# Fitting a nanobody to a helix and strand of a nucleotide kinase

The surface this nanobody covers on a nucleotide kinase from Holdemania consists of the end of a helix, a short loop and the strand that follows. It offers charged side chains, hydrophobic patches and backbone groups available for hydrogen bonding. All structures and outcomes here are computed, not measured.

Target sequence: MKKVIFISGTMGSGKSTVSRLCSEQLTRSVWLDGDWCWMMHPFQVNDQTKAMVLNNITYLLNQFLAQPDFDYILFSWVMDDPETVRSILNRLLGEFTFYHFTLSPSPAQLRRQLQSDIDRGLRTPDCLERSLARLPHYDDIDSEKIETTGREPRSIAREILFRLR

Starting nanobody: QVQLVETGGGSVQAGDSLTLSCAASERLSSPVSMGWYRQVPGKEREPVAALESDGDRPNYADSVEGRFTISRDNAKNTMYLRMSSLKPEDTAVYYCAAQYELSGNKYRTYWGQGTQVTVSS

In silico complex, binder last:
């Protein structure tokens, strides 16, 4: 039976790094980052582009679910709204087991990670307050929380892989 | 086991309307999502319309938006697809599908047998 794994967390929580490490350790896996569906210019967020992005995400995930070569489908995205999680999950077709993990850093750890990313030019400075504001939203997400404060990404990935067993 | 049964297909002229129905054989639980798909021979099955688990936010393929309406009657465990302004391009076998959450975070999709819709020019 295929396994669908959602990895959520606010910007700077380490989702991409942890998801990459998980995917590299899982034979017959594929990874989608929801942010890849927003690579448009200019960046335009409205009801139509939000609907388009959700449709594209669910289309890609369903293509992966239909592919016999994959046993693990990983999806990483901010997903701080239960409606977003439900909208994607409920459009997935076939037979699978669902796992949902949320990367949960302390606010101080999150601030340090974001400041490092900003200093390296990987994120704009205005993302810091937006990311911190999202952190409490995950209390409303029905997921397994992974405490990440002070932990290396590889250790976090190992914990996720262990919980897939 | 959930079995889905489509009814209401048939042959019509361009511009006509049809309503498809999809009923579950058992009333065990509400599905997390329900939808209509269609398939032309030699092509892969494509989505047409879907309803999400809390019932009232339909999602349509661009090719049918404004012409088709999906709805459901939870008391009857039945989903409908009202198709208006039918075009020859809508000719296909139409399938209903329902996704259920089973125990242990397992998900399973059940499919109907399909019903033919043929639209003549």
């Amino acid at each position: 039976m295929k396994k669908v794994i959602f990895i959520s967390g606010t910007m700077g929580s380490g989702k991409s790094t942890v998801s990459r490490l998980c995917s590299e350790q899982l034979t017959r896996s594929v990874w989608l980052d929801g942010d890849w569906c927003w690579m448009m210019h200019p960046f335009q967020v409205n009801d139509q582009t939000k609907a388009m992005v959700l449709n594209n995400i669910t289309y890609l995930l369903n293509q992966f679910l239909a592919q016999p070569d994959f046993d693990y489908i990983l999806f990483s995205w901010v997903m701080d709204d239960p409606e977003t999680v439900r909208s994607i999950l409920n459009r997935l077709l076939g037979e699978f087991t669902f796992y949902h993990f949320t990367l949960s850093p302390s606010p101080a750890q999150l601030r340090r990670q974001l400041q490092s990313d900003i200093d390296r030019g990987l994120r704009t400075p205005d993302c810091l307050e937006r990311s911190l504001a999202r952190l409490p939203h995950y209390d409303d997400i029905d997921s397994e929380k992974i405490e990440t404060t002070g932990r290396e990404p590889r250790s976090i990935a190992r914990e996720i892989l262990f919980r897939l067993r | 086991q959930v079995q889905l049964v489509e009814t209401g297909g048939g042959s019509v002229q361009a511009g006509d309307s049809l309503t498809l129905s999809c009923a579950a054989s058992e009333r065990l639980s509400s599905p997390v999502s329900m939808g209509w798909y269609r398939q032309v021979p030699g092509k892969e099955r494509e989505p047409v319309a879907a309803l999400e688990s809390d019932g009232d936010r339909p999602n349509y393929a661009d090719s049918v938006e404004g012409r088709f309406t999906i709805s459901r009657d939870n008391a009857k465990n039945t989903m409908y697809l009202r198709m208006s302004s039918l075009k020859p391009e809508d000719t296909a076998v139409y399938y209903c599908a329902a996704q259920y959450e089973l125990s242990g975070n397992k998900y399973r999709t059940y499919w109907g047998q399909g019903t033919q819709v043929t639209v003549s020019s």

Numbering runs sequentially along each chain, without an antibody scheme. Every substitution is in the nanobody, and each variant is built from and compared with the best design so far.

## CDR3 along the target's strand and loop

What do P31A and R108K do, when Pro31 in CDR1 has no stable contact and Arg108 in CDR3 forms a salt bridge with target Glu95? Predicted affinity increases, and both are carried forward. Ala31 also lacks a stable contact, Lys108 rests against Glu95, and binder Lys106 loses its packing against target Met1. These contacts do not explain the gain, and neither substitution can be credited alone.

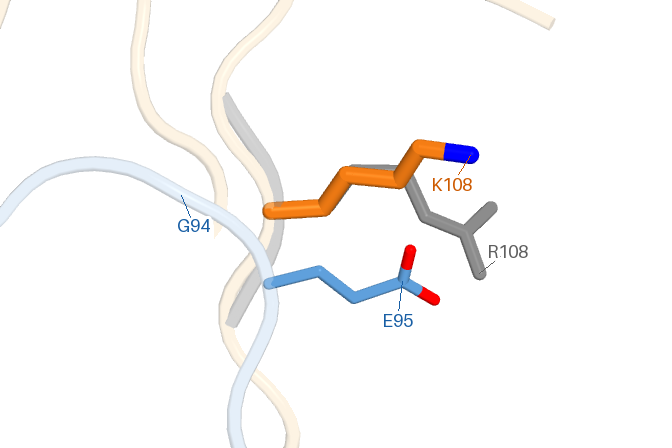
R108K beside target Gly94 and Glu95, with the old side chain gray, the new one orange and target residues blue. In every panel, a dashed line is a polar contact in that particular model; a bond that most other predictions lack is treated as absent in the text.

Does G104R matter, at a CDR3 glycine that only grazes target Thr97? The prediction is about level, so glycine stays. The arginine finds no lasting partner, which probably explains the indifference.

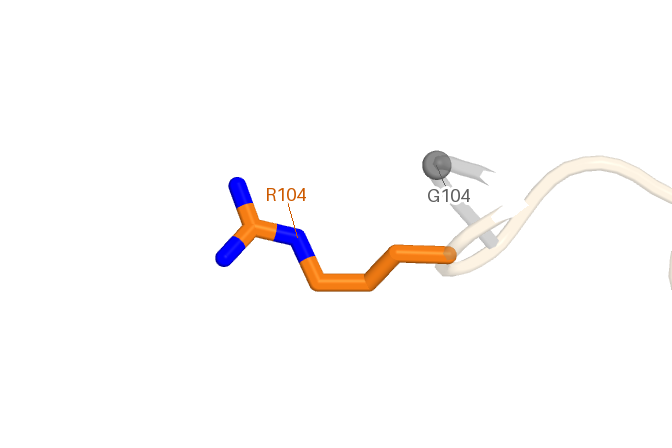
G104R, with no target residue near enough to draw.

Binder Tyr107 lies against target Leu89, Phe96 and Phe98 and pairs its backbone with Phe96, while binder Thr109 hydrogen-bonds to target Gly94. What follows from Y107N with T109P? The variant falls far behind in the prediction and cannot be placed reliably. Asparagine lacks the ring and proline lacks a backbone NH, so either could be responsible.

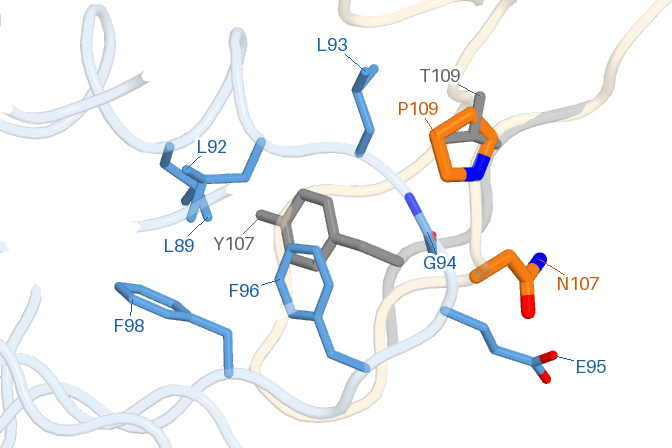
Y107N and T109P near target Leu89, Gly94, Phe96 and Phe98.

How does Q99L fare, given that Gln99 in CDR3 hydrogen-bonds to the backbone of target Leu92? The modelled interface improves, making this the best design so far. Leu99 packs against target Asn90, binder Asn105 gains contacts with target Thr97 and Phe98, and binder Thr109 meets target Leu93. Nonpolar packing may be worth more here than a hydrogen bond that competes with water.

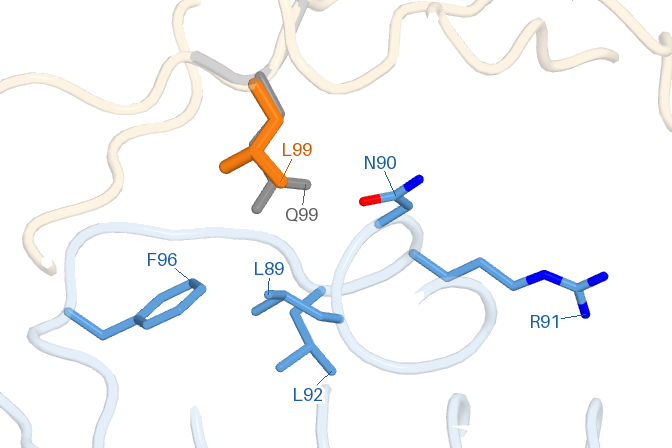
Q99L among target Leu89, Asn90, Arg91 and Leu92.

What if K106V replaces a lysine that brushes target Met1, Phe96 and Thr97, while Y107F alters the ring lying on Leu89, Phe96 and Phe98? Predicted affinity holds about steady, and the pair is not kept. Val106 packs against Met1 and Phe107 retains the tyrosine's contacts, suggesting that the hydroxyl is dispensable.

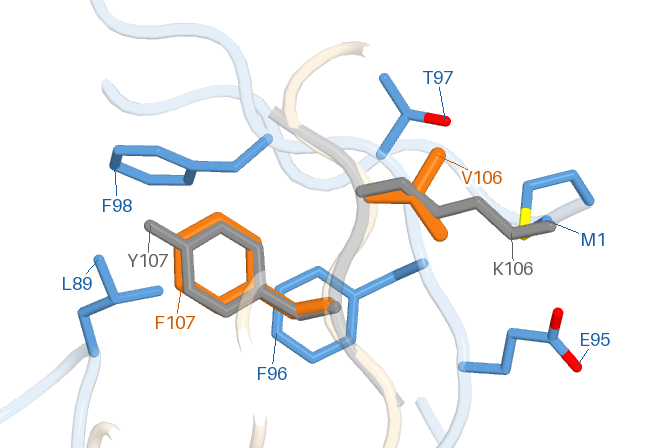
K106V and Y107F with target Met1, Leu89, Phe96 and Phe98.

And G104K with K106T, changing a glycine now without stable contact and that same loosely engaged lysine? By the model, binding is about as likely as before, so neither is adopted. Lys104 finds no partner, Thr106 meets target Met1, and binder Asn105 loses some contact with the strand. Both substituted positions appear tolerant.

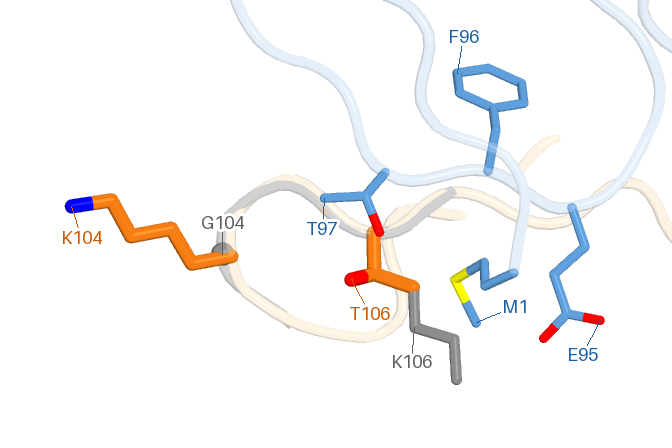
G104K and K106T, with target Met1, Phe96 and Thr97.

## CDR2 and CDR3 across the helix and loop

Glu52 in CDR2 now touches target Asn90 and sits near the like-charged Glu83, while binder Thr109 holds the target loop at Leu93 and Gly94. What comes of E52D with T109N? The result is far inferior by the score, with no dependable binding position. A shorter acid or the loss of threonine's branched shape might spoil the fit, but the effects cannot be separated.

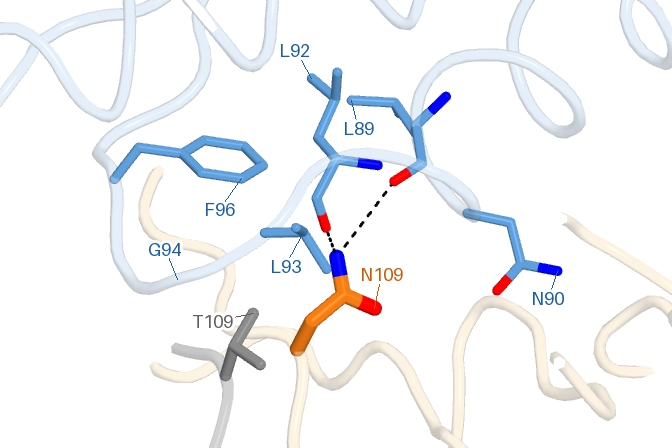
T109N beside target Leu92, Leu93 and Gly94.

What about N59S and K108P, where Asn59 in CDR2 skims target Arg91 and Lys108, in the current model, forms a salt bridge with target Glu95? Predicted affinity decreases sharply, and the nanobody's placement becomes uncertain. Proline removes a charge and may distort the backbone between two paired residues, though N59S could contribute.

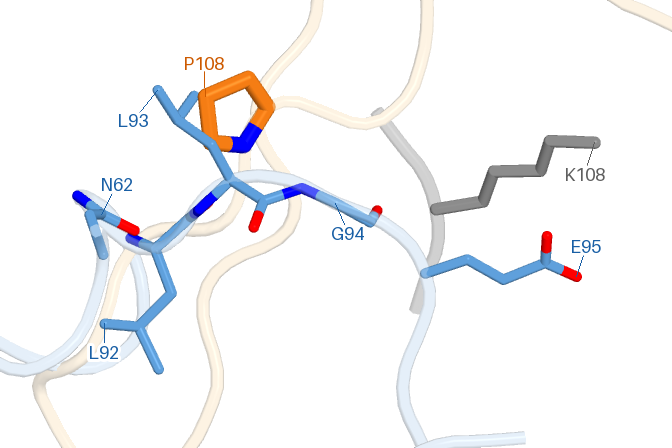
K108P near target Leu93, Gly94 and Glu95.

## The hydrophobic patch between helix and strand

Does Y107F alone change anything, at the ring resting on target Leu89, Phe96 and Phe98? The prediction hardly moves, and the best design so far stands. Phenylalanine preserves the packing and the backbone bond to Phe96, so the hydroxyl seems to add little.

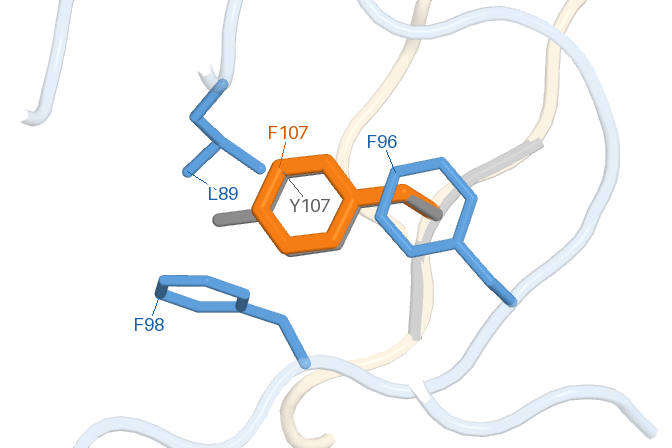
Y107F against target Leu89, Phe96 and Phe98.

How does Y107V compare, putting a small branched side chain on that patch? The modelled interface deteriorates greatly. Val107 keeps its backbone bond and packing with target Phe96 but misses Leu89 and Phe98, and binder Val32 and Asn105 also lose packing. Valine is probably too short to span helix and strand.

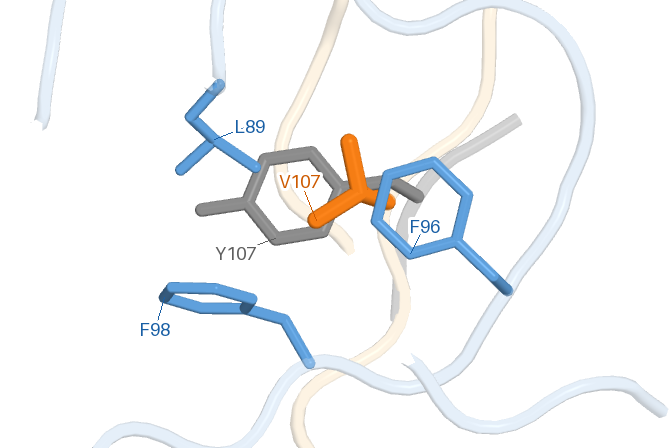
Y107V with target Leu89, Phe96 and Phe98.

Val32 in CDR1 touches target Asn90, and binder Tyr107 covers the patch, so what happens with V32T and Y107R? This variant is less likely to bind, by the model. Thr32 scarcely reaches Asn90. Arg107 keeps target Leu89 and Phe96 and hydrogen-bonds to Asn90, but loses Phe98. Its long chain may be only a partial replacement for a ring, although V32T could share the blame.

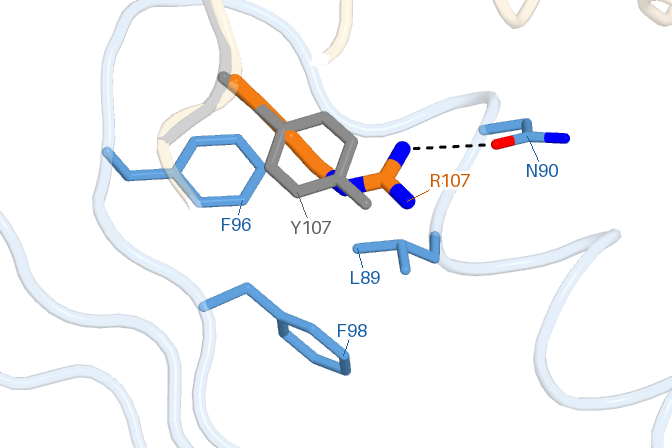
Y107R among target Leu89, Asn90, Phe96 and Phe98.

Where do Y107A and K108H lead, replacing the ring on the patch and the lysine paired with target Glu95? They come out far behind in the prediction, without a trustworthy complex. Alanine presumably leaves the patch uncovered, and a mostly neutral histidine is an unreliable salt-bridge partner.

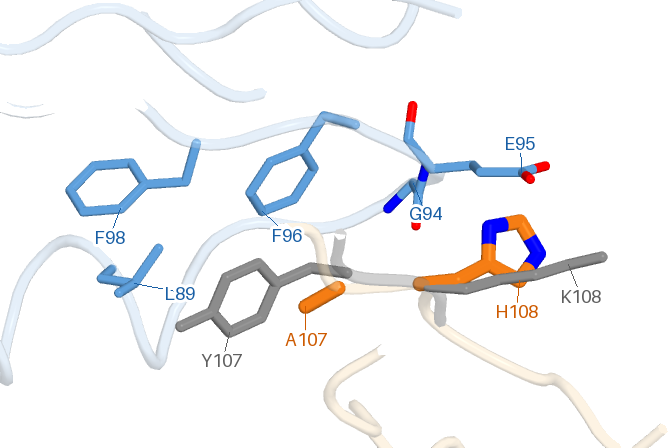
Y107A and K108H near target Leu89, Glu95, Phe96 and Phe98.

## Around the target's helix

Does branching matter in L99I, where the leucine rests against target Asn90? The two designs are about equal by the score, and leucine remains. Ile99 packs against target Arg91 and Leu93 instead, while binder Asn105 loses some strand contacts. Either nonpolar shape seems acceptable.

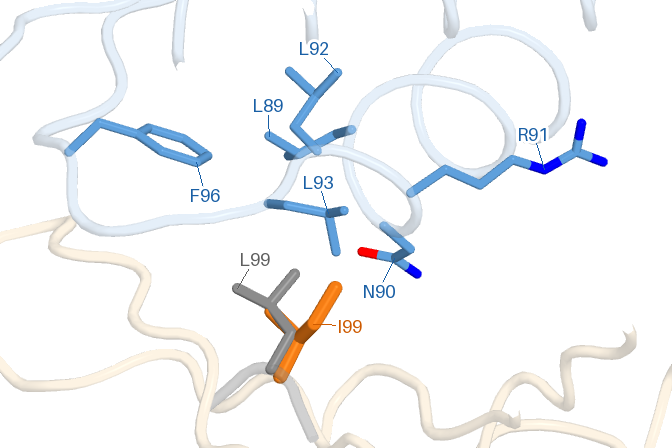
L99I beside target Asn90, Arg91 and Leu93.

What is the effect of E52G with Y107I, changing the acid against target Asn90 and the ring on the patch? Binding becomes far less likely, by the model, which settles on no clear arrangement. Isoleucine may fit the patch poorly, as valine seems to, but glycine also removes a side chain from the helix contact.

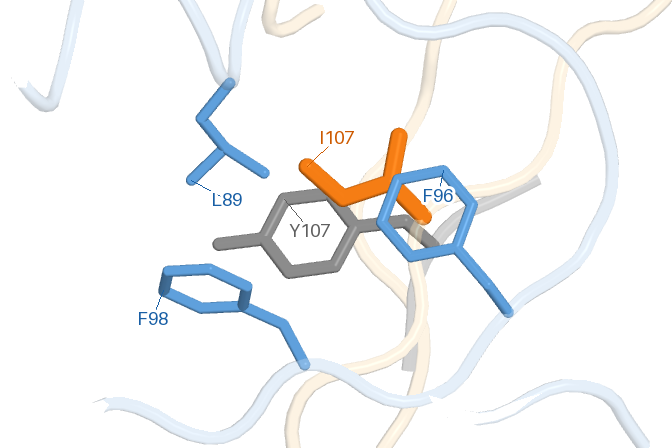
Y107I with target Leu89, Phe96 and Phe98.

How do Y107L and T109N fare, replacing that ring and the threonine bonded to target Gly94? Predicted affinity decreases steeply, and no reliable structure emerges to explain why. Both variants containing T109N do badly, yet neither isolates it.

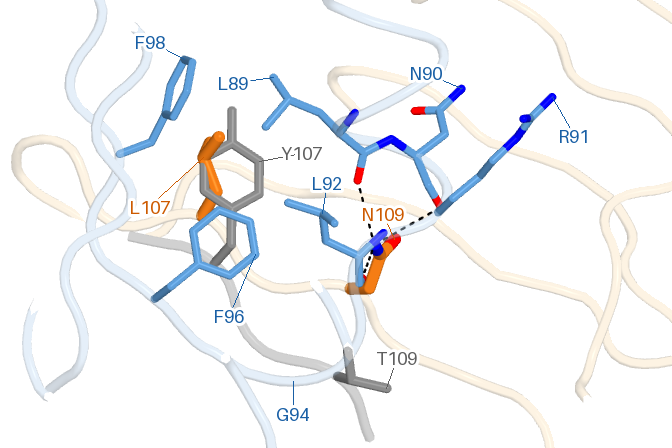
Y107L and T109N near target Leu89, Gly94, Phe96 and Phe98.

With binder Glu52 touching target Asn90 close to Glu83, what does the charge reversal E52R bring? It is inferior by the score. Arg52 forms a salt bridge with Glu83 but also approaches target Arg86. On a helix carrying both charges, reversal probably trades one repulsion for another.

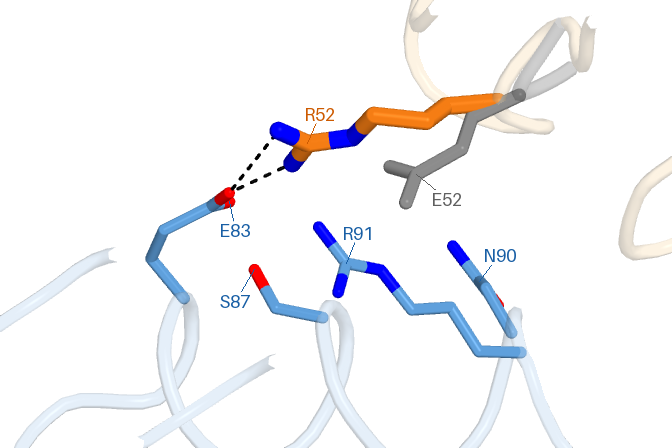
E52R beside target Glu83, Ser87, Asn90 and Arg91.

What if E52Y replaces that acid near target Glu83 and Asn90, together with Y107F on the hydrophobic patch? The variant comes out ahead in the prediction, and both substitutions are kept. Tyr52 packs against target Arg91, and Phe107 maintains the ring's contacts. Binder Ser53 and Asp54 gain hydrogen bonds to target Asn90, although Asp54 gives up its salt bridge with target Arg86. Since Y107F alone is neutral, E52Y is the likely source of the gain, perhaps because an uncharged ring packs without repelling either charge.

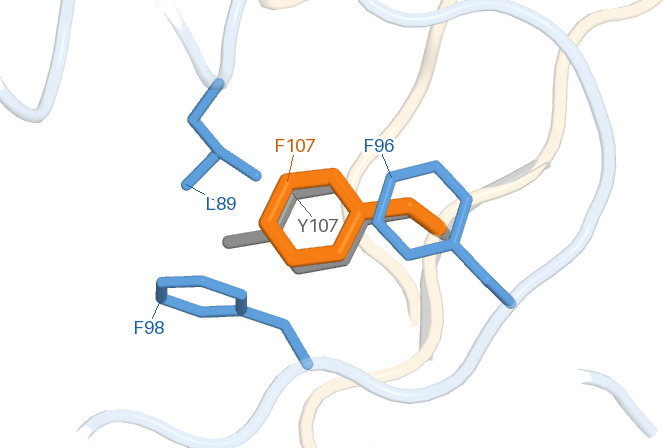
Y107F beside target Leu89, Phe96 and Phe98.

## The whole interface

The best design overall carries P31A, E52Y, Q99L, Y107F and R108K. It is far ahead of the starting nanobody in the prediction, and its interface is modelled with confidence.

Final nanobody: QVQLVETGGGSVQAGDSLTLSCAASERLSSAVSMGWYRQVPGKEREPVAALYSDGDRPNYADSVEGRFTISRDNAKNTMYLRMSSLKPEDTAVYYCAALYELSGNKFKTYWGQGTQVTVSS

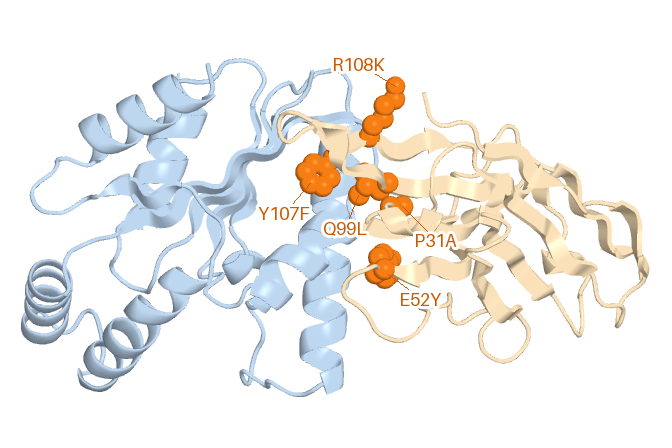
The final complex, with the target pale blue, the binder pale orange and side chains that differ from the start as orange spheres.

The predictions favor a CDR3 whose backbone at positions 105, 107 and 109 pairs with target Phe98, Phe96 and Gly94. The clearest side-chain preference is tyrosine or phenylalanine at 107, spanning target Leu89, Phe96 and Phe98. They also favor leucine or isoleucine at 99 and tyrosine at 52 over the charged residues tried, with binder Ser33, Ser53 and Asp54 hydrogen-bonding to target Asn90. Lysine at 108 sits well beside target Glu95, while positions 104 and 106 accept changes without benefit.

The predictions argue against losing the ring at 107 or placing arginine at 52. They also discourage proline at 108 or 109 and asparagine in place of Thr109, though that evidence comes only from paired substitutions.